# Designing a nanobody against the Sf6 integrase core-binding domain

An arginine on a helix, with a second arginine beside it and hydrophobic side chains nearby, is the landmark of this site on the core-binding domain of the integrase from Shigella phage Sf6.

Target sequence: NSFSAIYKEWYDHKKQVWSVGYATELAKMFDDDILPIIGGLEIQDIEPMQLLEVIRRFEDRGAMERANKARRRCGEVFRYAI

Starting nanobody (VHH): EVQLVESGGGTVQPGGSLRLSCEVSGTTVSSSFGGWDRQAPGKQRELVATINIYGRTNYADSVKGRFAISRDKDKNTVYLEMNNLKPEDTAVYYCDVLAKPVGGPLFEESWGQGTQVTVSS

Structure prediction before any mutation:
């Protein structure tokens, strides 16, 4: 399965415990900054350098808190795929 | 499977220093995203520090300038040096690694069991 497909399953499962505002903001982060880079890749084929490209987008524009959030939430998506 | 073992915690007085160690097995720290979280009693778990694959570090504002995250690829270990410790730093500290396990296809986020740090006189 692609990262995008696993993300969608994870998101639909997790949003039940989040506020609407938080869930919406999280989806926007994935749609704008994460999925364009790795969303179409098979989740088992994602390599460290591709994930680094995702994280670097946030770091390079000084958005360090969002970089950490992106890393943690991607980790949750990978865990969901297990 | 990736496994993490934290050590180096303990009790120190305010102003003291500790170095936490997180020994990693099942992957290499040089190809991994490392980090430390902490959780004080009755509080939510909070991010303390991270280190990415090429060594760029990030810190929570509350620890910036006092804590330093690093890694040693020869010992396959992630460290957190904590200086000028304050009572507010009292917590259980958890290391984490986001990496592909040796022999496995998927990225895996793994956490240690935690090491207690207590700052009191």
């Amino acid at each position: 399965n692609s990262f995008s497909a696993i993300y969608k399953e994870w998101y639909d499962h997790k949003k039940q415990v989040w506020s609407v505002g938080y869930a919406t903001e999280l989806a926007k982060m994935f749609d704008d900054d994460i999925l364009p880079i790795i969303g179409g890749l098979e989740i088992q084929d994602i390599e460290p350098m591709q994930l680094l490209e995702v994280i670097r987008r946030f770091e390079d524009r000084g958005a360090m808190e969002r970089a950490n959030k992106a890393r943690r939430r991607c980790g949750e998506v990978f865990r969901y795929a297990i | 499977e990736v496994q993490l073992v934290e050590s180096g915690g303990g009790t120190v007085q305010p102003g003291g220093s500790l170095r936490l160690s997180c020994e990693v097995s099942g992957t290499t720290v040089s190809s991994s995203f490392g980090g430390w979280d902490r959780q004080a009693p009755g509080k939510q778990r909070e991010l303390v520090a991270t280190i990415n694959i090429y060594g760029r570090t990030n810190y929570a504002d509350s620890v910036k300038g006092r804590f330093a995250i690093s890694r040693d690829k020869d010992k396959n270990t992630v460290y957190l040096e904590m200086n000028n410790l304050k009572p507010e730093d009292t917590a259980v500290y958890y290391c984490d690694v986001l990496a592909k396990p040796v022999g496995g296809p998927l990225f895996e986020e793994s956490w240690g069991q935690g090491t207690q740090v207590t700052v009191s006189s």

Numbering runs sequentially along each chain, without an antibody scheme. All structures and binding outcomes here are computed predictions, and none is measured in an assay.

The landmark is target Arg71. In the starting model, the binder's Phe33 and Leu98 lie against it, while Asp96 pairs with its charge. The site also offers a hydrophobic patch around target Leu51 and acidic residues such as Glu47 and Glu59. All three of the binder's complementarity-determining regions (CDRs) take part. Each step below is compared with the parent, the best design so far.

## Step 1: Lys100Tyr

Lys100Tyr, in CDR3, is predicted to bind far worse. The lysine forms a salt bridge with target Glu47 and hydrogen bonds to the backbone of Gln44 and Ile46. With tyrosine, the binder cannot be placed reliably. A rigid, neutral ring is probably a poor substitute for a flexible, charged chain, and Lys100 stays.

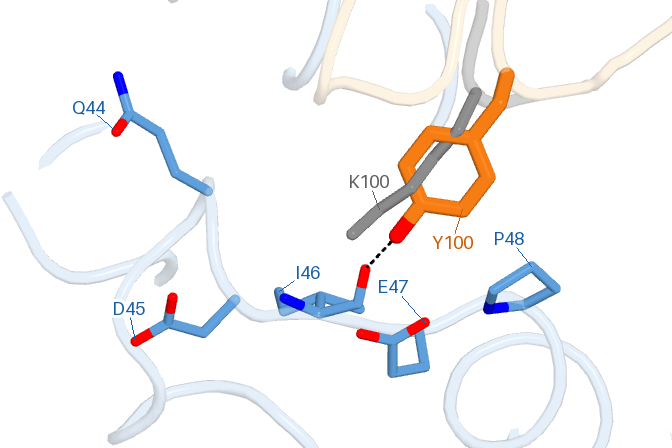
Lys100Tyr near target Gln44, Ile46 and Glu47, with the old side chain gray, the new one orange and target residues blue. Here and below, any dashes link polar atoms that lie close in one sampled model; the text follows the consensus of the predictions, so the two can differ.

## Step 2: Gly34Ser

Gly34Ser, in CDR1, leaves the prediction about level. Glycine's backbone hydrogen bonds to target Arg71, whereas serine makes no lasting contact. Elsewhere, binder Ile53 gains target Met49 and binder Leu106 loses target Ala81. These shifts may offset one another, and the parent is retained.

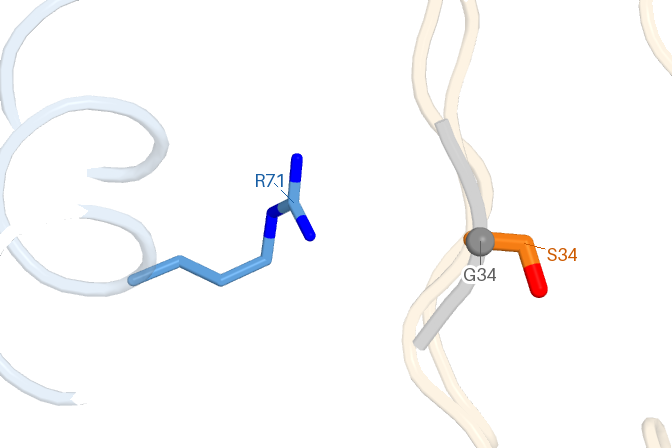
Gly34Ser beside target Arg71.

## Step 3: Pro105Arg

With Pro105Arg in CDR3, the modelled interaction gets stronger. Arginine keeps proline's contact with target Gln44 and adds a salt bridge to Asp45, although binder Leu106 loses touch with Gln44. The gain could come from the new side chain or from releasing proline's constraint on the backbone. This variant becomes the parent.

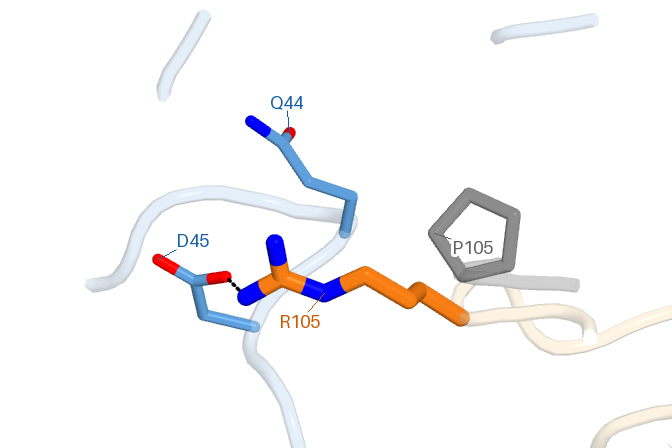
Pro105Arg with target Gln44 and Asp45.

## Step 4: Phe107Ser

The CDR3 substitution Phe107Ser comes out far behind in the prediction. The phenyl ring nestles among target Ile46, Glu47, Pro48, Leu51 and Phe78, and without it the model finds no dependable arrangement. Serine is probably too small and polar for this largely hydrophobic surface, so Phe107 remains.

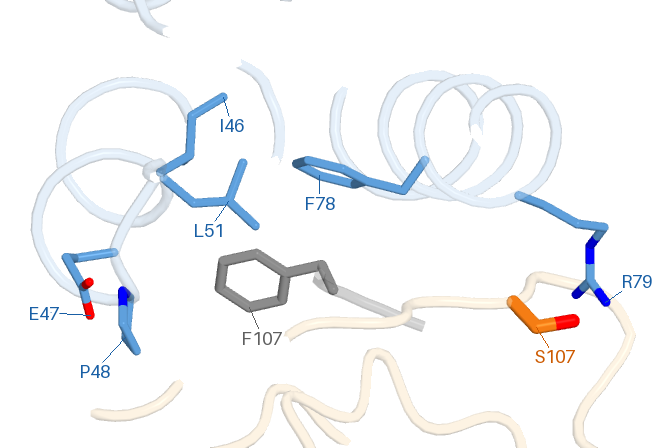
Phe107Ser laid onto the parent's pose, near target Ile46, Pro48, Leu51 and Phe78.

## Step 5: Tyr54Val/Tyr59Val

The predicted effect of Tyr54Val/Tyr59Val, both in CDR2, is positive. Binder Tyr54 lies across target Met49, Leu52 and Arg56, while valine meets only Leu52. At binder position 59, tyrosine has no consistent partner and valine just grazes target Met64.

Around target Arg71, binder Glu109 gains a salt bridge as binder Phe33 and Gly34 lose their backbone hydrogen bonds. The contacts offer no clear explanation, and neither substitution can be credited alone. Both are carried forward.

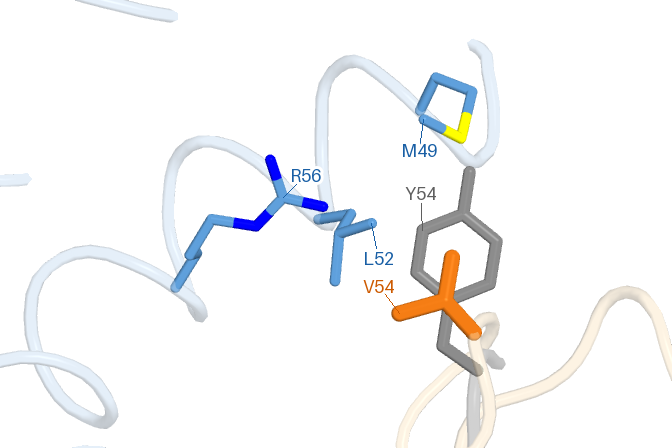
Tyr54Val with target Met49, Leu52 and Arg56.

## Step 6: Phe33Gln/Arg56His

Phe33Gln/Arg56His, spanning CDR1 and CDR2, makes the modelled interaction much weaker. Phe33 covers target Leu51, Leu52, Ile55 and Arg71, of which glutamine keeps only Arg71. Binder Arg56 hydrogen bonds to the backbone of target Glu59 and pairs with Asp60, whereas histidine merely brushes the target's own Arg56. Binder Glu109 also loses its bridge to target Arg71.

Lost hydrophobic cover, lost charge pairing or both could be responsible. Neither substitution is kept.

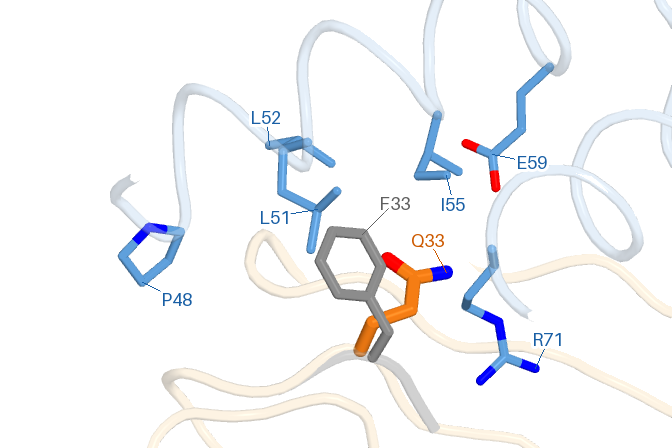
Phe33Gln among target Leu51, Leu52, Ile55 and Arg71.

## Step 7: Gly34Glu

Gly34Glu is predicted to bind worse. Glycine now only skims target Arg71. With glutamate, binder positions 33 and 34 regain backbone hydrogen bonds to that arginine, but binder Glu109 loses its salt bridge to it. The new carboxylate forms no bridge itself, so it may add bulk and charge without compensation. Gly34 stays.

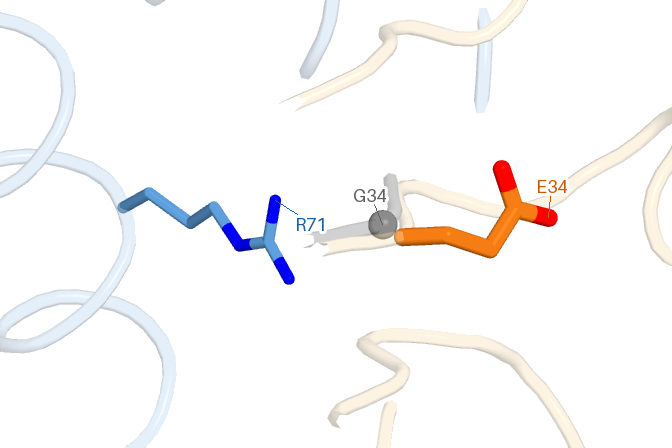
Gly34Glu beside target Arg71.

## Step 8: Asp96Ala

Asp96Ala, in CDR3, has a strongly negative predicted effect. The aspartate forms salt bridges with target Arg71 and Arg72, and the alanine variant has no trustworthy placement. These adjacent positive charges seem to need a countercharge here, which a methyl group cannot supply. The parent stands.

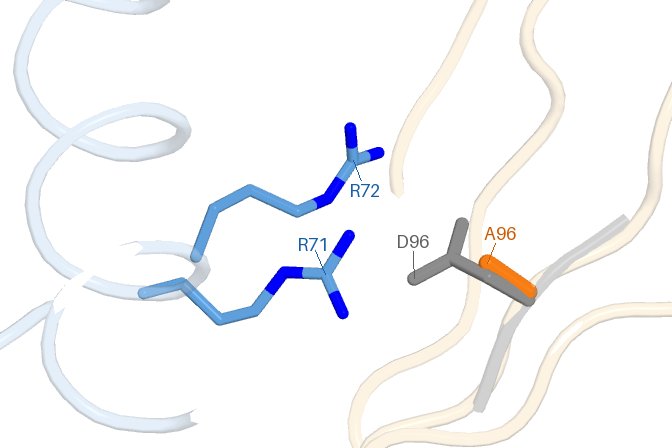
Asp96Ala laid onto the parent's pose, with target Arg71 and Arg72.

## Step 9: Phe107Gln

With Phe107Gln, the design is predicted to bind far worse. The ring's seat among target Ile46, Pro48, Leu51 and Phe78 again gives way to an uncertain complex. Glutamine is longer than serine but still polar, which suggests that reach cannot replace a flat hydrophobic face. Phenylalanine is retained.

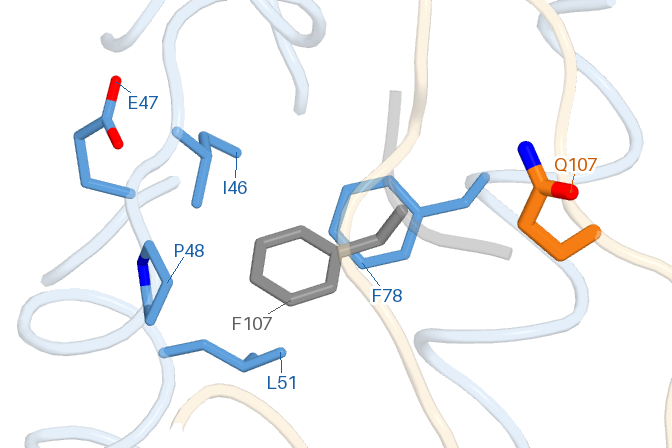
Phe107Gln laid onto the parent's pose, near target Ile46, Pro48, Leu51 and Phe78.

## Step 10: Leu106Phe/Glu109Asn

The CDR3 pair Leu106Phe/Glu109Asn comes out behind in the prediction. Position 106 keeps target Ala81 and Ile82 but trades Ile43 for Gln44. Binder Glu109 pairs with target Arg71 and Arg72 and makes a backbone hydrogen bond to Arg79, while asparagine only grazes Arg71 and Arg79.

Losing an acid beside these arginines is a plausible cause, though the ring's effect cannot be separated from it. The pair is dropped.

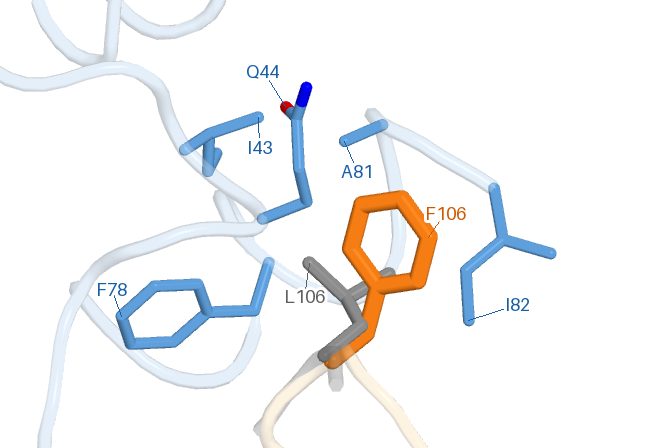
Leu106Phe with target Ile43, Gln44, Phe78, Ala81 and Ile82.

## Step 11: Asn58Ser

Asn58Ser, in CDR2, makes little difference to the prediction. Either small polar side chain rests on target Met64, so the amide appears to add nothing special. The parent keeps Asn58.

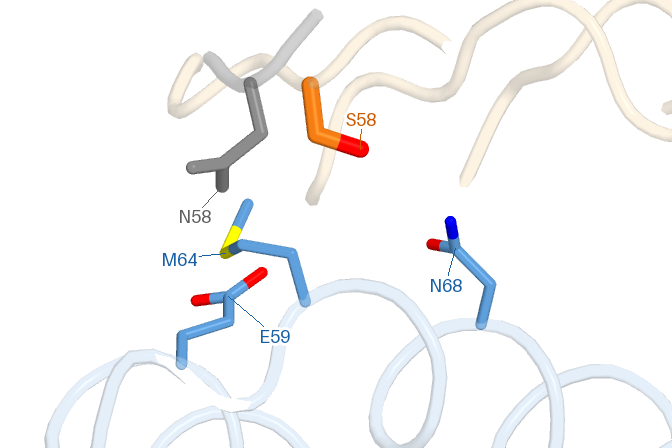
Asn58Ser with target Glu59, Met64 and Asn68.

## Step 12: Arg105Leu

The predicted effect of Arg105Leu is roughly neutral. Leucine holds on to target Gln44 but gives up the salt bridge to Asp45, while binder Phe33 regains its backbone hydrogen bond to target Arg71. The bridge therefore looks dispensable, and the gain in step 3 may owe more to replacing proline. Arg105 stays.

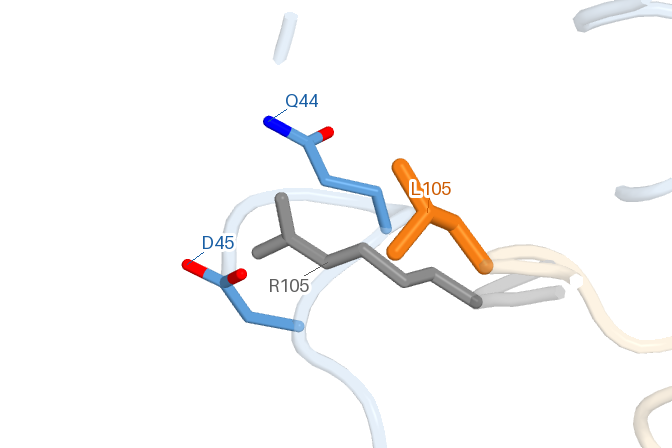
Arg105Leu with target Gln44 and Asp45.

## Step 13: Leu98Tyr

After Leu98Tyr in CDR3, the modelled interaction gets much weaker. Tyrosine preserves leucine's contacts with target Leu51 and Arg71 and reaches Gly75, hydrogen bonding to its backbone. However, binder Asp96 loses its bridge to target Arg72, and binder Leu106 leaves target Ala81.

The larger ring probably disturbs its neighbours, so contacts gained locally can carry a cost elsewhere. Leu98 remains.

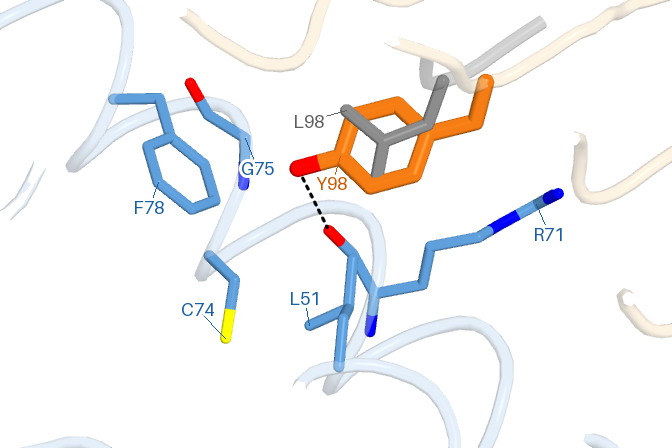
Leu98Tyr among target Leu51, Arg71, Cys74, Gly75 and Phe78.

## Step 14: Asn58Tyr

Asn58Tyr comes out ahead in the prediction. Like asparagine, tyrosine lies against target Met64, but it also hydrogen bonds to Glu65. The ring likely carries its hydroxyl to a partner beyond the reach of asparagine or serine. Tyr58 joins the parent.

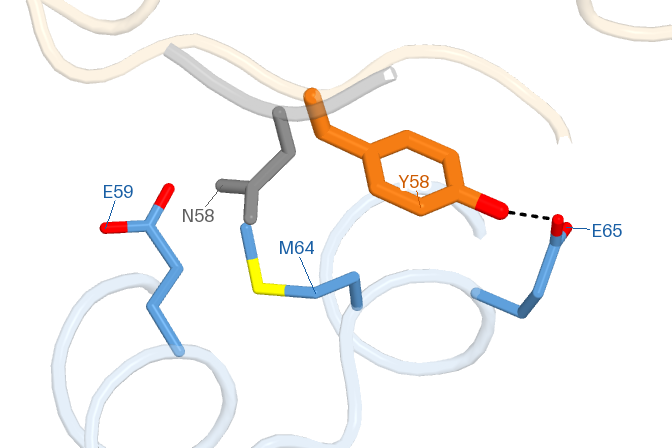
Asn58Tyr with target Glu59, Met64 and Glu65.

## Step 15: Tyr58Val

Tyr58Val is predicted to bind worse. Valine still touches target Met64 but cannot hydrogen bond to Glu65. Elsewhere, target Arg71 trades its bridge with binder Glu109 for a bond to the backbone of binder Phe33, and binder Ile53 gains target Met49.

Although these shifts complicate the comparison, it supports the idea that tyrosine's reach and hydroxyl matter. Tyr58 is kept.

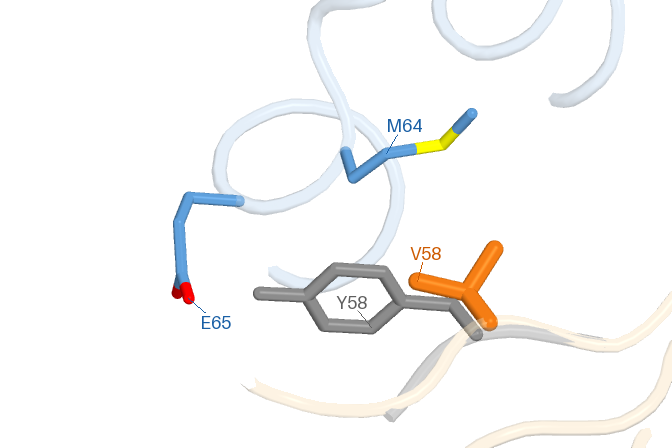
Tyr58Val with target Met64 and Glu65.

## Step 16: Lys100Met

Lys100Met weakens the modelled interaction. Lysine's salt bridge to target Glu47 and hydrogen bond to the Ile46 backbone give way to glancing contact with Ile46 and Pro48. Methionine is similarly long and flexible, which points to the charged amino group as the useful part. The parent is unchanged.

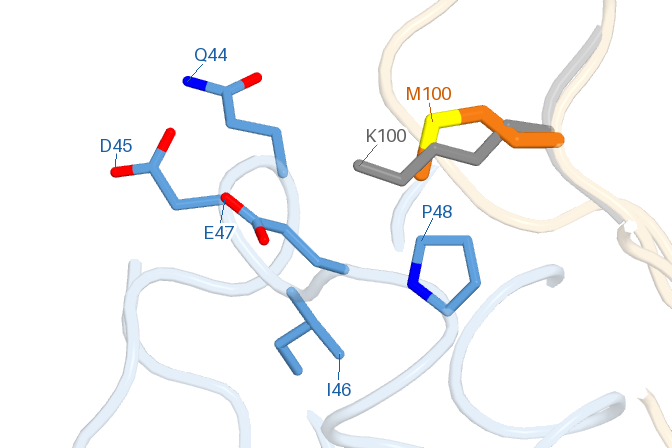
Lys100Met near target Ile46, Glu47 and Pro48.

## Step 17: Phe107Tyr

Phe107Tyr falls far behind in the prediction. The ring still meets target Ile46, Pro48, Leu51 and Phe78 and loses only Glu47, a change that hardly explains so large a drop. The added hydroxyl may be crowded, or buried without a partner. Phe107 stays.

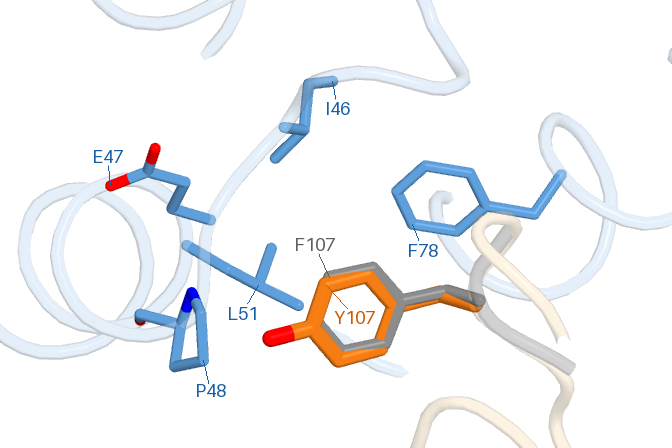
Phe107Tyr among target Ile46, Glu47, Pro48, Leu51 and Phe78.

## Step 18: Asn52Ser

For Asn52Ser in CDR2, the predicted effect is large and negative. Asparagine rests on target Leu52 and hydrogen bonds to Glu59, while serine scarcely reaches Leu52. Binder Phe33 also loses target Ile55, and binder Tyr58 loses its bond to target Glu65. Asn52 may thus help position its neighbours, and it is retained.

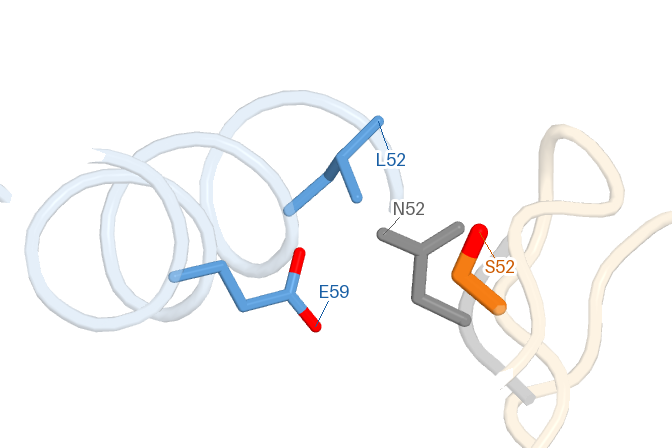
Asn52Ser with target Leu52 and Glu59.

## Step 19: Thr50Lys/Tyr58Ile

Thr50Lys/Tyr58Ile, both in CDR2, is predicted to bind far worse. Threonine lightly touches target Asn68 and Arg71, and lysine skims Glu59, Met64, Ala67 and Asn68 without forming a salt bridge. Isoleucine keeps target Met64 but lacks the bond to Glu65.

Binder Asn52 also loses its bond to target Glu59, and binder Leu98 comes away from target Leu51 and Arg71. The long lysine may push the surfaces apart, but it is not tested alone. Neither substitution is adopted.

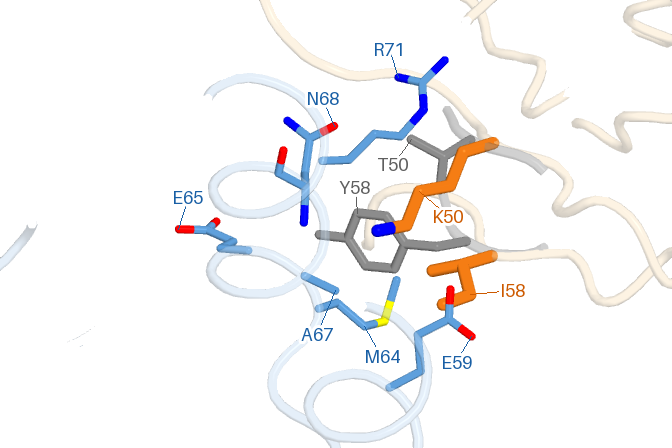
Thr50Lys/Tyr58Ile near target Glu59, Met64, Glu65, Asn68 and Arg71.

## The final design

The best design is the one from step 14, carrying Tyr54Val/Asn58Tyr/Tyr59Val/Pro105Arg. It is predicted to bind far better than the starting nanobody, and its interface is modelled with confidence.

Final sequence: EVQLVESGGGTVQPGGSLRLSCEVSGTTVSSSFGGWDRQAPGKQRELVATINIVGRTYVADSVKGRFAISRDKDKNTVYLEMNNLKPEDTAVYYCDVLAKPVGGRLFEESWGQGTQVTVSS

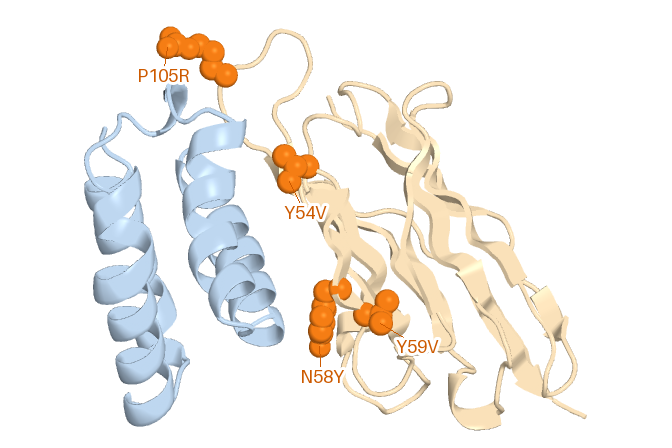
The whole final complex, with the target pale blue, the binder pale orange and side chains that differ from the start as orange spheres.

## What this target wants from a binder

The predictions favor closely fitting hydrophobic side chains around target Leu51. Binder position 107 prefers phenylalanine to serine, glutamine and even tyrosine, and position 98 prefers leucine to tyrosine. Binder Phe33 covers the same patch, although its evidence comes from a paired substitution.

Around that patch, they favor complementary charges: binder Asp96 against target Arg71 and Arg72, and binder Lys100 against target Glu47. The binder's Glu109 and Arg56 fit this pattern, but neither is tested alone.

In CDR2, they favor hydrogen bond donors with enough reach, namely Asn52 for target Glu59 and Tyr58 for target Glu65. Valines at binder positions 54 and 59 are favored as a pair. In CDR3, position 105 is more permissive, with arginine ahead of proline and leucine about level with arginine.

The changes to avoid, according to the predictions, are putting polar groups on the hydrophobic patch, removing the charge at binder position 96 or 100, shortening Asn52, and adding bulk as in Gly34Glu or Leu98Tyr.